The target is a bacterial fibronectin type-III domain-containing protein: MHRIPMLLAAVALLALTANGCSDSASTSSAPDEDLTPPTAPVNLSISVKDDQVTVAWRENSELDLAGYRVYRTVNEQDMALADTSDHARFVDTIEQSGLFNLAYRISALDESGNESALSIAVEVTVDTGEPIIASGLDD

The starting antibody Fv, numbered sequentially along its heavy (H:) and light (L:) chains: VH: EVQLQQSGAELVRPGASVKLSCKASGYTVTGLNIHWVKQTPVHGLEWIGAINLEILAKVYNQKFKGKATLTADISSTTAYMELRSLTSEDSAVYFCISQRTDSPVDYWGQGTTLTVSS VL: DIVMTQSPSSLAVSAGEKVTLSCKSSQSLYDKKDDENDLAWYQQKPGLSPTLLIYWASTRHSGVPDRFTGSGSGTDFTLTITSVQAEDLAVYYCKQSYDYWTFGGGTKLEIK

In silico complex, binder last:
């Protein structure tokens, strides 16, 4: 069992999330082209401390795995690529003050550039403090 | 000592919405996940999704995205599931299940019977 | 999605008999990182909620009688009840938690 000081870590024990992978894609295997994408990441977990959001998931086991892409939706904005990660974990620091509705989806990427389907979303609302109002001192 | 108390049986008409509750008496919200499961004779037990009561993080089974909405009131340690646009396919027993983050152990509420009938 | 297949769908036995219930998953449930199989067994008595019997394939939950034994790994799992008692009348479900939650279709156990 991993260290669990902050109720972090995405293992089956967290069971906060469900998988979301749909695929009817064609497959082919040639020595120079690997068209088989990795499986979509599963068992996303999320924790929040102050202005940091940590997303973790079950690590993919494919031998040719190159990493992950982290997609984020903020409030009413369209989903966008937020970052990549070499590990089954991502820390998102919210620098703006306010109330943010966040959703995260993860894809896996192999060494041939094939990208998996997106995970199902994990959603959280984060309050990083009131927006600064021109009425008083603030840090 | 710790107890999940679910709201009572519901009889509703198609097209309506319903909000089911699950009060987690005797729990602290630290690392507390509340899962929801649907039980029917045809499909057995189906996981709907989960909400963490410490930070209100949530996840849905894709099959139930758009049908179910999970919310909670942290101060009363109560989880809610709203089901919208009800049809006879939504008639079921619905369970809430408590689980601590990273624990394999879970505890089930008594279930709420929902009957959707014209 | 991981599909969980239970067999038999139902059976009836006399009190004192041994029963063996099967649960098979469409993928391995073995978590190399934690060295565990993410498989649980539940008992649902008539009119009641499911209760946890076994987690991590073979660990009895607190208060579960010794006659309940979970075994197996990977894709093949077994719940054994070594001396069935009248109170064991229930439907038994397996659940995988490797990829969120998926339940088997259940096995209904009746006591003759």
């Amino acid at each position: 069992m991993h260290r669990i000081p902050m109720l972090l870590a995405a293992v089956a024990l967290l069971a906060l999330t469900a998988n979301g992978c749909s695929d009817s894609a064609s497959t082919s295997s040639a020595p120079d082209e690997d068209l088989t994408p990795p499986t979509a990441p599963v068992n996303l977990s999320i924790s929040v401390k102050d202005d940091q959001v940590t997303v973790a998931w079950r690590e993919n086991s494919e031998l040719d795995l190159a990493g992950y892409r982290v997609y984020r939706t903020v409030n009413e904005q369209d989903m966008a690529l937020a970052d990549t990660s070499d590990h089954a974990r991502f820390v998102d620091t919210i620098e703006q003050s306010g109330l943010f509705n966040l959703a995260y989806r993860i894809s896996a990427l192999d060494e041939s550039g094939n990208e998996s389907a997106l995970s199902i979303a994990v959603e959280v609302t984060v309050d990083t403090g009131e927006p600064i109002i021109a009425s008083g001192l603030d840090d | 000592e710790v107890q999940l108390q679910q709201s009572g049986a519901e009889l509703v008409r198609p097209g309506a919405s319903v909000k089911l509750s699950c009060k987690a008496s005797g729990y602290t919200v630290t690392g507390l996940n509340i899962h929801w499961v649907k039980q029917t004779p045809v499909h057995g037990l189906e996981w709907i999704g989960a909400i963490n009561l410490e930070i209100l993080a949530k996840v849905y089974n894709q099959k139930f995205k758009g049908k179910a909405t999970l919310t909670a009131d942290i101060s009363s340690t109560t989880a809610y599931m709203e089901l919208r646009s009800l049809t006879s396919e939504d008639s079921a027993v619905y369970f809430c299940i408590s689980q601590r983050t990273d624990s394999p152990v879970d505890y089930w509420g008594q279930g709420t019977t929902l009957t959707v009938s014209s | 999605d991981i599909v969980m297949t239970q067999s038999p769908s139902s059976l009836a036995v006399s009190a004192g008999e041994k029963v063996t219930l099967s649960c098979k998953s469409s993928q391995s449930l073995y978590d190399k990182k934690d060295d565990e199989n993410d498989l649980a067994w539940y008992q649902q008595k008539p009119g009641l909620s499911p209760t946890l019997l076994i987690y991590w394939a073979s660990t009895r939950h607190s208060g579960v009688p010794d006659r309940f034994t979970g075994s197996g790994s990977g894709t093949d799992f077994t719940l054994t009840i070594t001396s069935v008692q009248a109170e064991d009348l229930a439907v038994y479900y397996c659940k995988q938690s490797y990829d969120y939650w998926t339940f088997g279709g259940g096995t209904k156990l009746e006591i003759k």

All structures and changes in binding described here are computed predictions, not measurements.

The first mutant, L:D38L, replaces a CDR-L1 aspartate that forms a salt bridge with target Arg58. Stability is predicted to stay about the same, so the starting design remains the baseline. Leucine only grazes Arg58 and the pose shifts, suggesting that this salt bridge is dispensable.

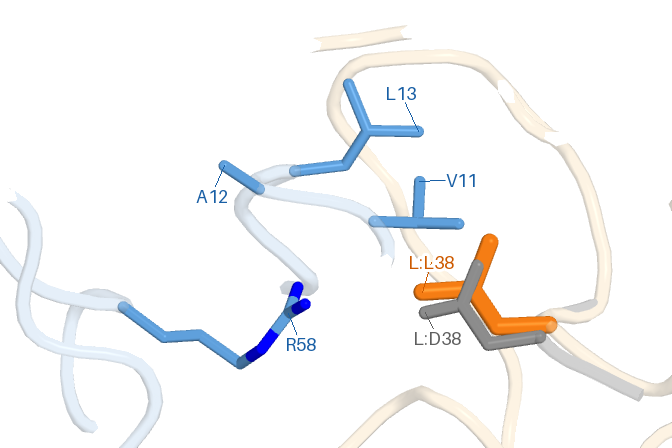
L:D38L near target Leu13 and Arg58, with the old side chain gray, the new one orange and target residues blue. Each close-up shows one of several predicted models, with close polar atoms joined by dashes; the discussion ignores those that don't recur across predictions.

In CDR-H2, H:K58S replaces a lysine that lies against target Glu123 and shares a backbone hydrogen bond with it. This is predicted to destabilize the complex and is dropped. In a shifted pose, serine keeps the hydrogen bond but loses the packing. A long, positive side chain probably suits the acidic neighbor better.

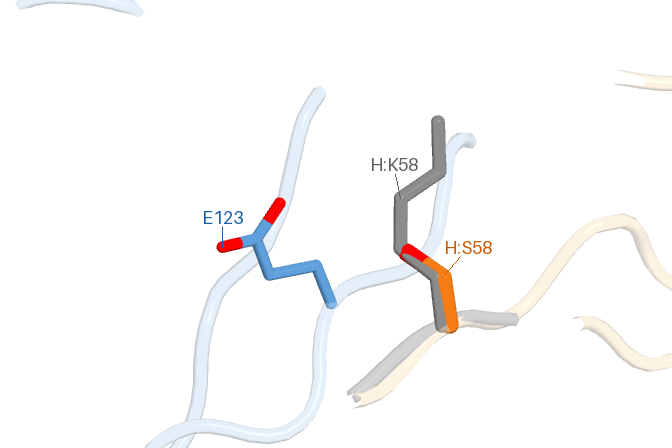
H:K58S beside target Glu123.

The next mutant combines H:V59N, H:S103N, L:S97T and L:Y98V. H:Val59 packs against target Ile120, while H:Ser103 has no steady contact. The backbones of L:Ser97 and L:Tyr98 hydrogen-bond to target Asn43, and L:Tyr98 also bonds to and rests on Arg58. Together, the replacements are predicted to destabilize the complex, and none is kept. H:Asn59 reaches target Ala121 and Val122, and L:Val98 still touches Arg58, but the pose moves and CDR-L3 loses its backbone bonds to Asn43. That loss may matter, though no single replacement can be blamed.

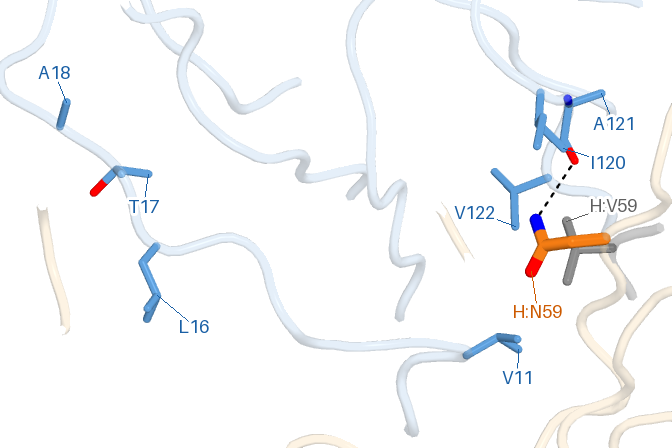
H:V59N with target Ile120, Ala121 and Val122.

H:D102W changes a CDR-H3 aspartate that only brushes target Ile4. The prediction is a less stable complex, so the baseline stands. Tryptophan makes just a glancing contact with target Ser45, while L:Tyr98 loses its bond to Asn43. The bulky ring may disturb the pose without finding a surface to cover.

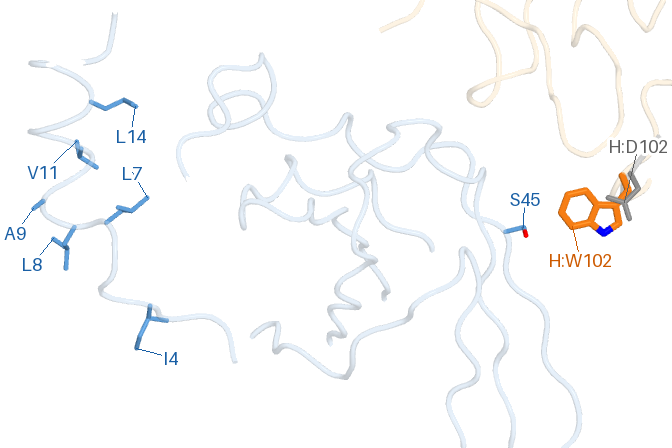
H:D102W with target Ile4, Leu7 and Ser45.

L:D99A shortens a CDR-L3 aspartate that sits against target Val42. It is predicted to stabilize the complex and becomes the baseline. The pose adjusts, and alanine still packs on Val42. A methyl group plausibly fits this nonpolar spot better than a carboxylate, which is costly to strip of water.

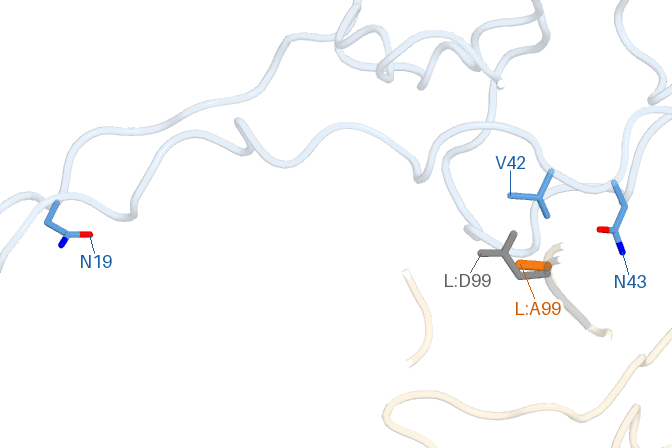
L:D99A with target Val42 and Asn43.

L:S97A alters the serine whose backbone bonds to target Asn43. Predicted stability is essentially unchanged, and serine stays. Alanine barely reaches Asn43 and Arg58 in a shifted pose, so this particular hydrogen bond seems to contribute little.

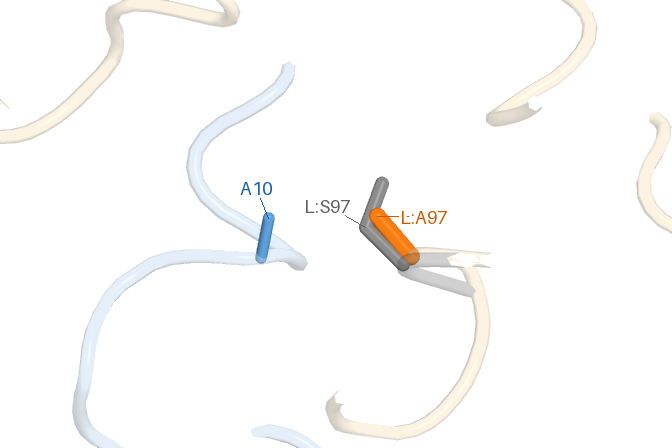
L:S97A near target Ala10, with the old binder laid onto the new pose.

L:D38E lengthens the aspartate paired with target Arg58. It is predicted neither to stabilize nor to destabilize the complex, and is not adopted. Glutamate preserves the salt bridge, and this position appears tolerant of the extra length.

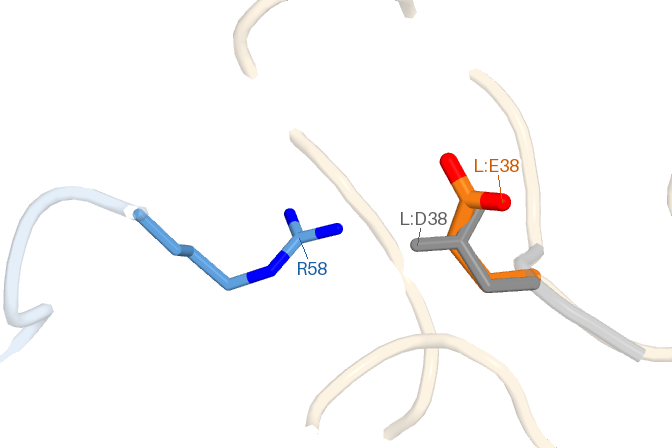
L:D38E beside target Arg58.

Another mutant joins H:I55L, H:K58G, L:D38E and L:Y100W. H:Ile55 rests on target Ile46 and Ser47, H:Lys58 meets Glu123, and L:Asp38 pairs with Arg58. L:Tyr100 packs against Val42, Asn43 and Ile120 and hydrogen-bonds to Asn43 and Leu44. The combination is predicted to destabilize the complex severely and is discarded. No reliable pose emerges, so new contacts cannot be described. Since L:D38E was neutral alone, suspicion falls on the other replacements.

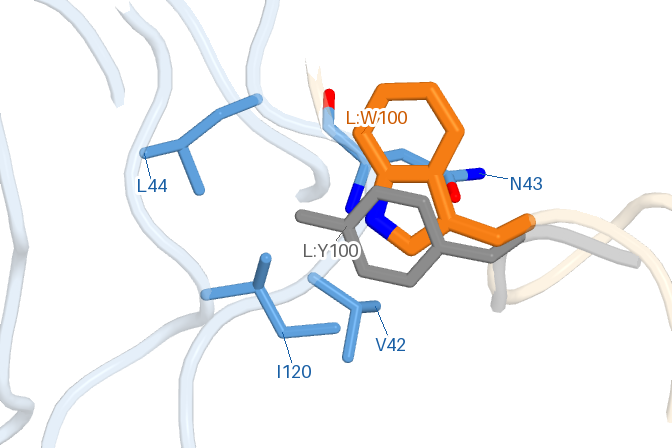
L:Y100W laid onto the baseline's pose, with target Val42, Asn43, Leu44 and Ile120.

H:N52Q, H:K58R, H:R100Y and H:T101N come as a set. Of the old residues, only H:Lys58 touches the target steadily, at Glu123. The set is predicted to stabilize the complex, and all of it passes into the baseline. H:Gln52 hydrogen-bonds to the backbone of target Ile46, H:Arg58 keeps the backbone bond to Glu123, and H:Ile55 gains contact with Val48, while L:Ser97 lets go of Asn43. H:Tyr100 and H:Asn101 make no steady contact. Glutamine's longer reach is a plausible contributor, but it is not tested alone.

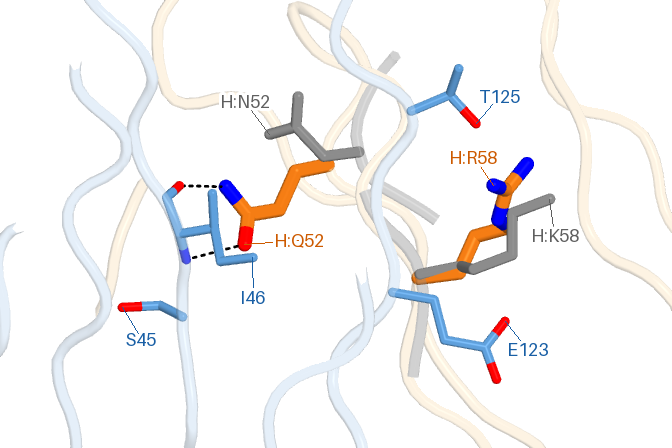
H:K58R and H:N52Q with target Ile46 and Glu123.

A light-chain mutant carries L:D38G, L:S97N, L:Y98W and L:Y100V. L:Asp38 and L:Tyr98 engage target Arg58, L:Ser97 now only skims Asn43 and Arg58, and L:Tyr98 and L:Tyr100 hold Asn43, the latter also reaching Val42, Leu44 and Ile120. A strong destabilization is predicted, leaving the baseline in place. L:Trp98 retains Arg58, but L:Gly38 loses it and L:Val100 touches only Ile120. The pose moves, and H:Gln52 loses its bond to Ile46. Losing the grip on target residues 42–44 is a likely cause, although the replacements cannot be separated.

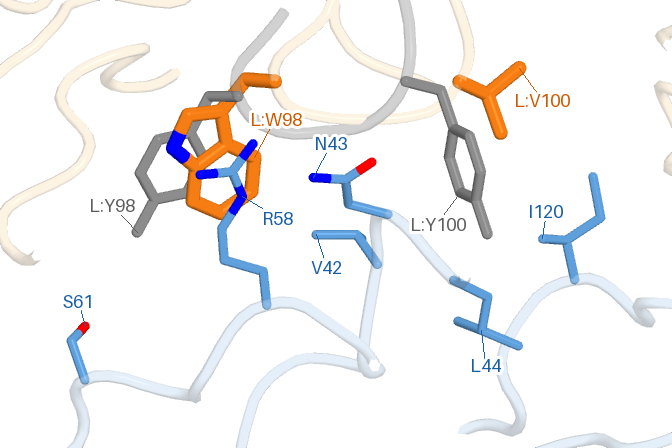
L:Y100V and L:Y98W with target Val42, Asn43, Leu44, Arg58 and Ile120.

H:L56G removes a CDR-H2 side chain that scarcely touches target Glu123. This replacement is predicted to stabilize the complex and joins the baseline. Glycine itself only brushes Glu123 and Val124, but H:Arg58 now packs against Glu123 and forms a salt bridge with it. Meanwhile, H:Ile55 loses Ser47 and Val48, and H:Val59 loses Ile120. Glycine permits backbone angles that leucine disfavors, which may let the loop settle more comfortably.

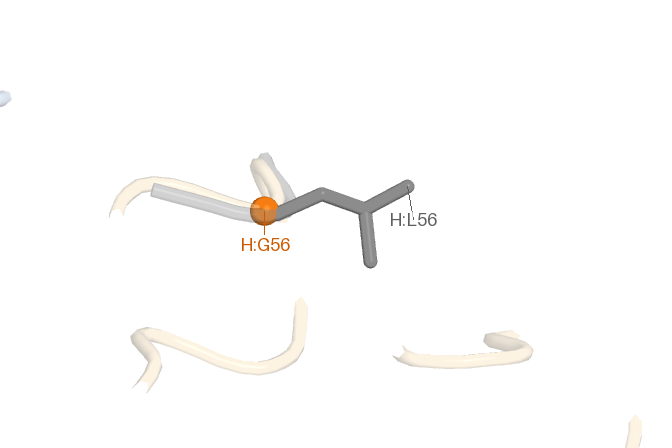
H:L56G, with no target residue close enough to be drawn.

H:I55N, H:D102G, L:D38E and L:Y100Q are tried together. H:Ile55 lies on target Ile46, H:Asp102 has no steady partner, L:Asp38 pairs with Arg58, and L:Tyr100 covers residues 42–44 and Ile120. The complex is predicted to be far less stable, and the mutant is set aside. In the altered pose, L:Glu38 keeps the salt bridge, H:Asn55 moves to Val48, and L:Tyr98 trades its Asn43 bond for contact with Val42. L:Gln100 barely meets Ile120. Losing the tyrosine's combined packing and hydrogen bonding is a likely, though unisolated, cause.

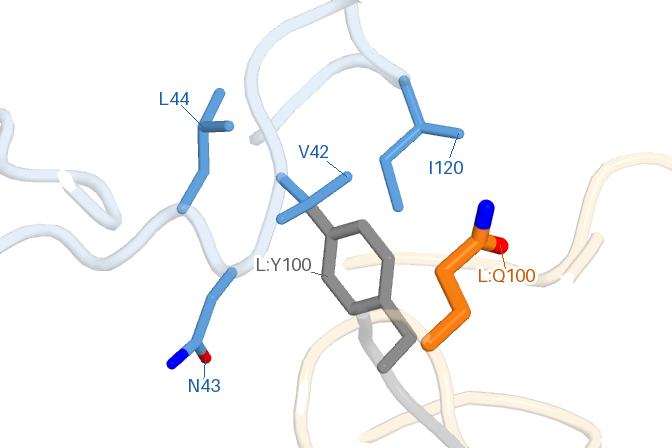
L:Y100Q with target Val42, Asn43, Leu44 and Ile120.

H:R58K reverts the arginine that holds target Glu123 through packing, a salt bridge and a backbone bond. No clear change in stability is predicted, so arginine remains. Lysine keeps only the backbone bond. The salt bridge therefore seems inessential, and the contacts alone do not explain why lysine suffices where serine did not.

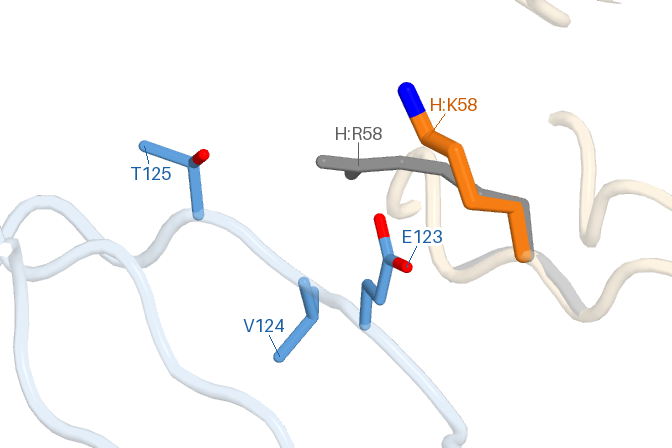
H:R58K with target Glu123, Val124 and Thr125.

L:D31Y replaces a CDR-L1 aspartate salt-bridged to target Arg58. Predicted stability holds about level, and the baseline is retained. Tyrosine packs on Arg58 and Glu59 and hydrogen-bonds to the Glu59 backbone, while L:Lys33 gains a salt bridge to Glu59. These contacts may simply offset the lost charge pair.

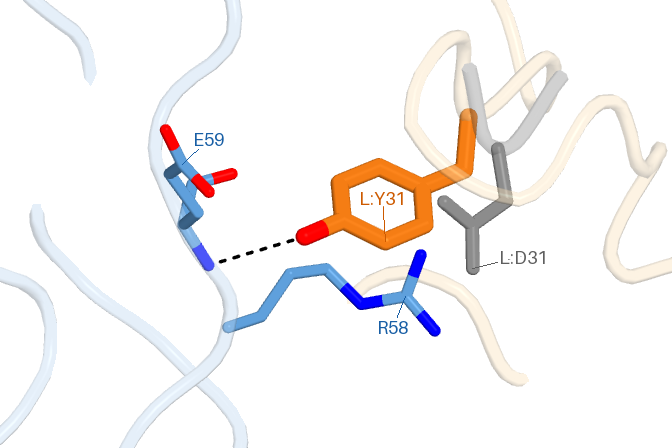
L:D31Y with target Arg58 and Glu59.

The best design carries H:N52Q, H:L56G, H:K58R, H:R100Y, H:T101N and L:D99A. Its interface is confidently modelled, and its complex is predicted to be far more stable than the starting one: VH: EVQLQQSGAELVRPGASVKLSCKASGYTVTGLNIHWVKQTPVHGLEWIGAIQLEIGARVYNQKFKGKATLTADISSTTAYMELRSLTSEDSAVYFCISQYNDSPVDYWGQGTTLTVSS VL: DIVMTQSPSSLAVSAGEKVTLSCKSSQSLYDKKDDENDLAWYQQKPGLSPTLLIYWASTRHSGVPDRFTGSGSGTDFTLTITSVQAEDLAVYYCKQSYAYWTFGGGTKLEIK

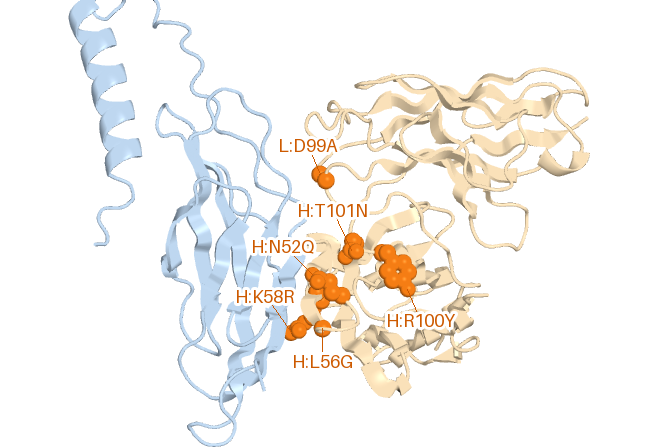
The final complex, with the target pale blue, the binder pale orange and side chains that differ from the start as orange spheres.

The predictions favor a binder that holds target residues 42–44 with CDR-L3. That means a small, nonpolar L:Ala99 against Val42, L:Tyr98 spanning Asn43 and Arg58, and L:Tyr100 supplying both a ring and hydrogen bonds. Every mutant lacking L:Tyr100 fares far worse, though each has other replacements too.

Along the target's strands, the favored CDR-H2 offers H:Gln52 to the Ile46 backbone and nonpolar H:Ile55, H:Ala57 and H:Val59 to Ile46, Val124 and Val122. It has glycine at H:56 and arginine or lysine at H:58, whose backbone bonds to Glu123, with framework H:Lys65 adding a salt bridge there. The aspartates facing target Arg58 appear individually replaceable. The predictions argue against serine at H:58, tryptophan at H:102, a return to aspartate at L:99, and combinations that loosen the hold on Asn43.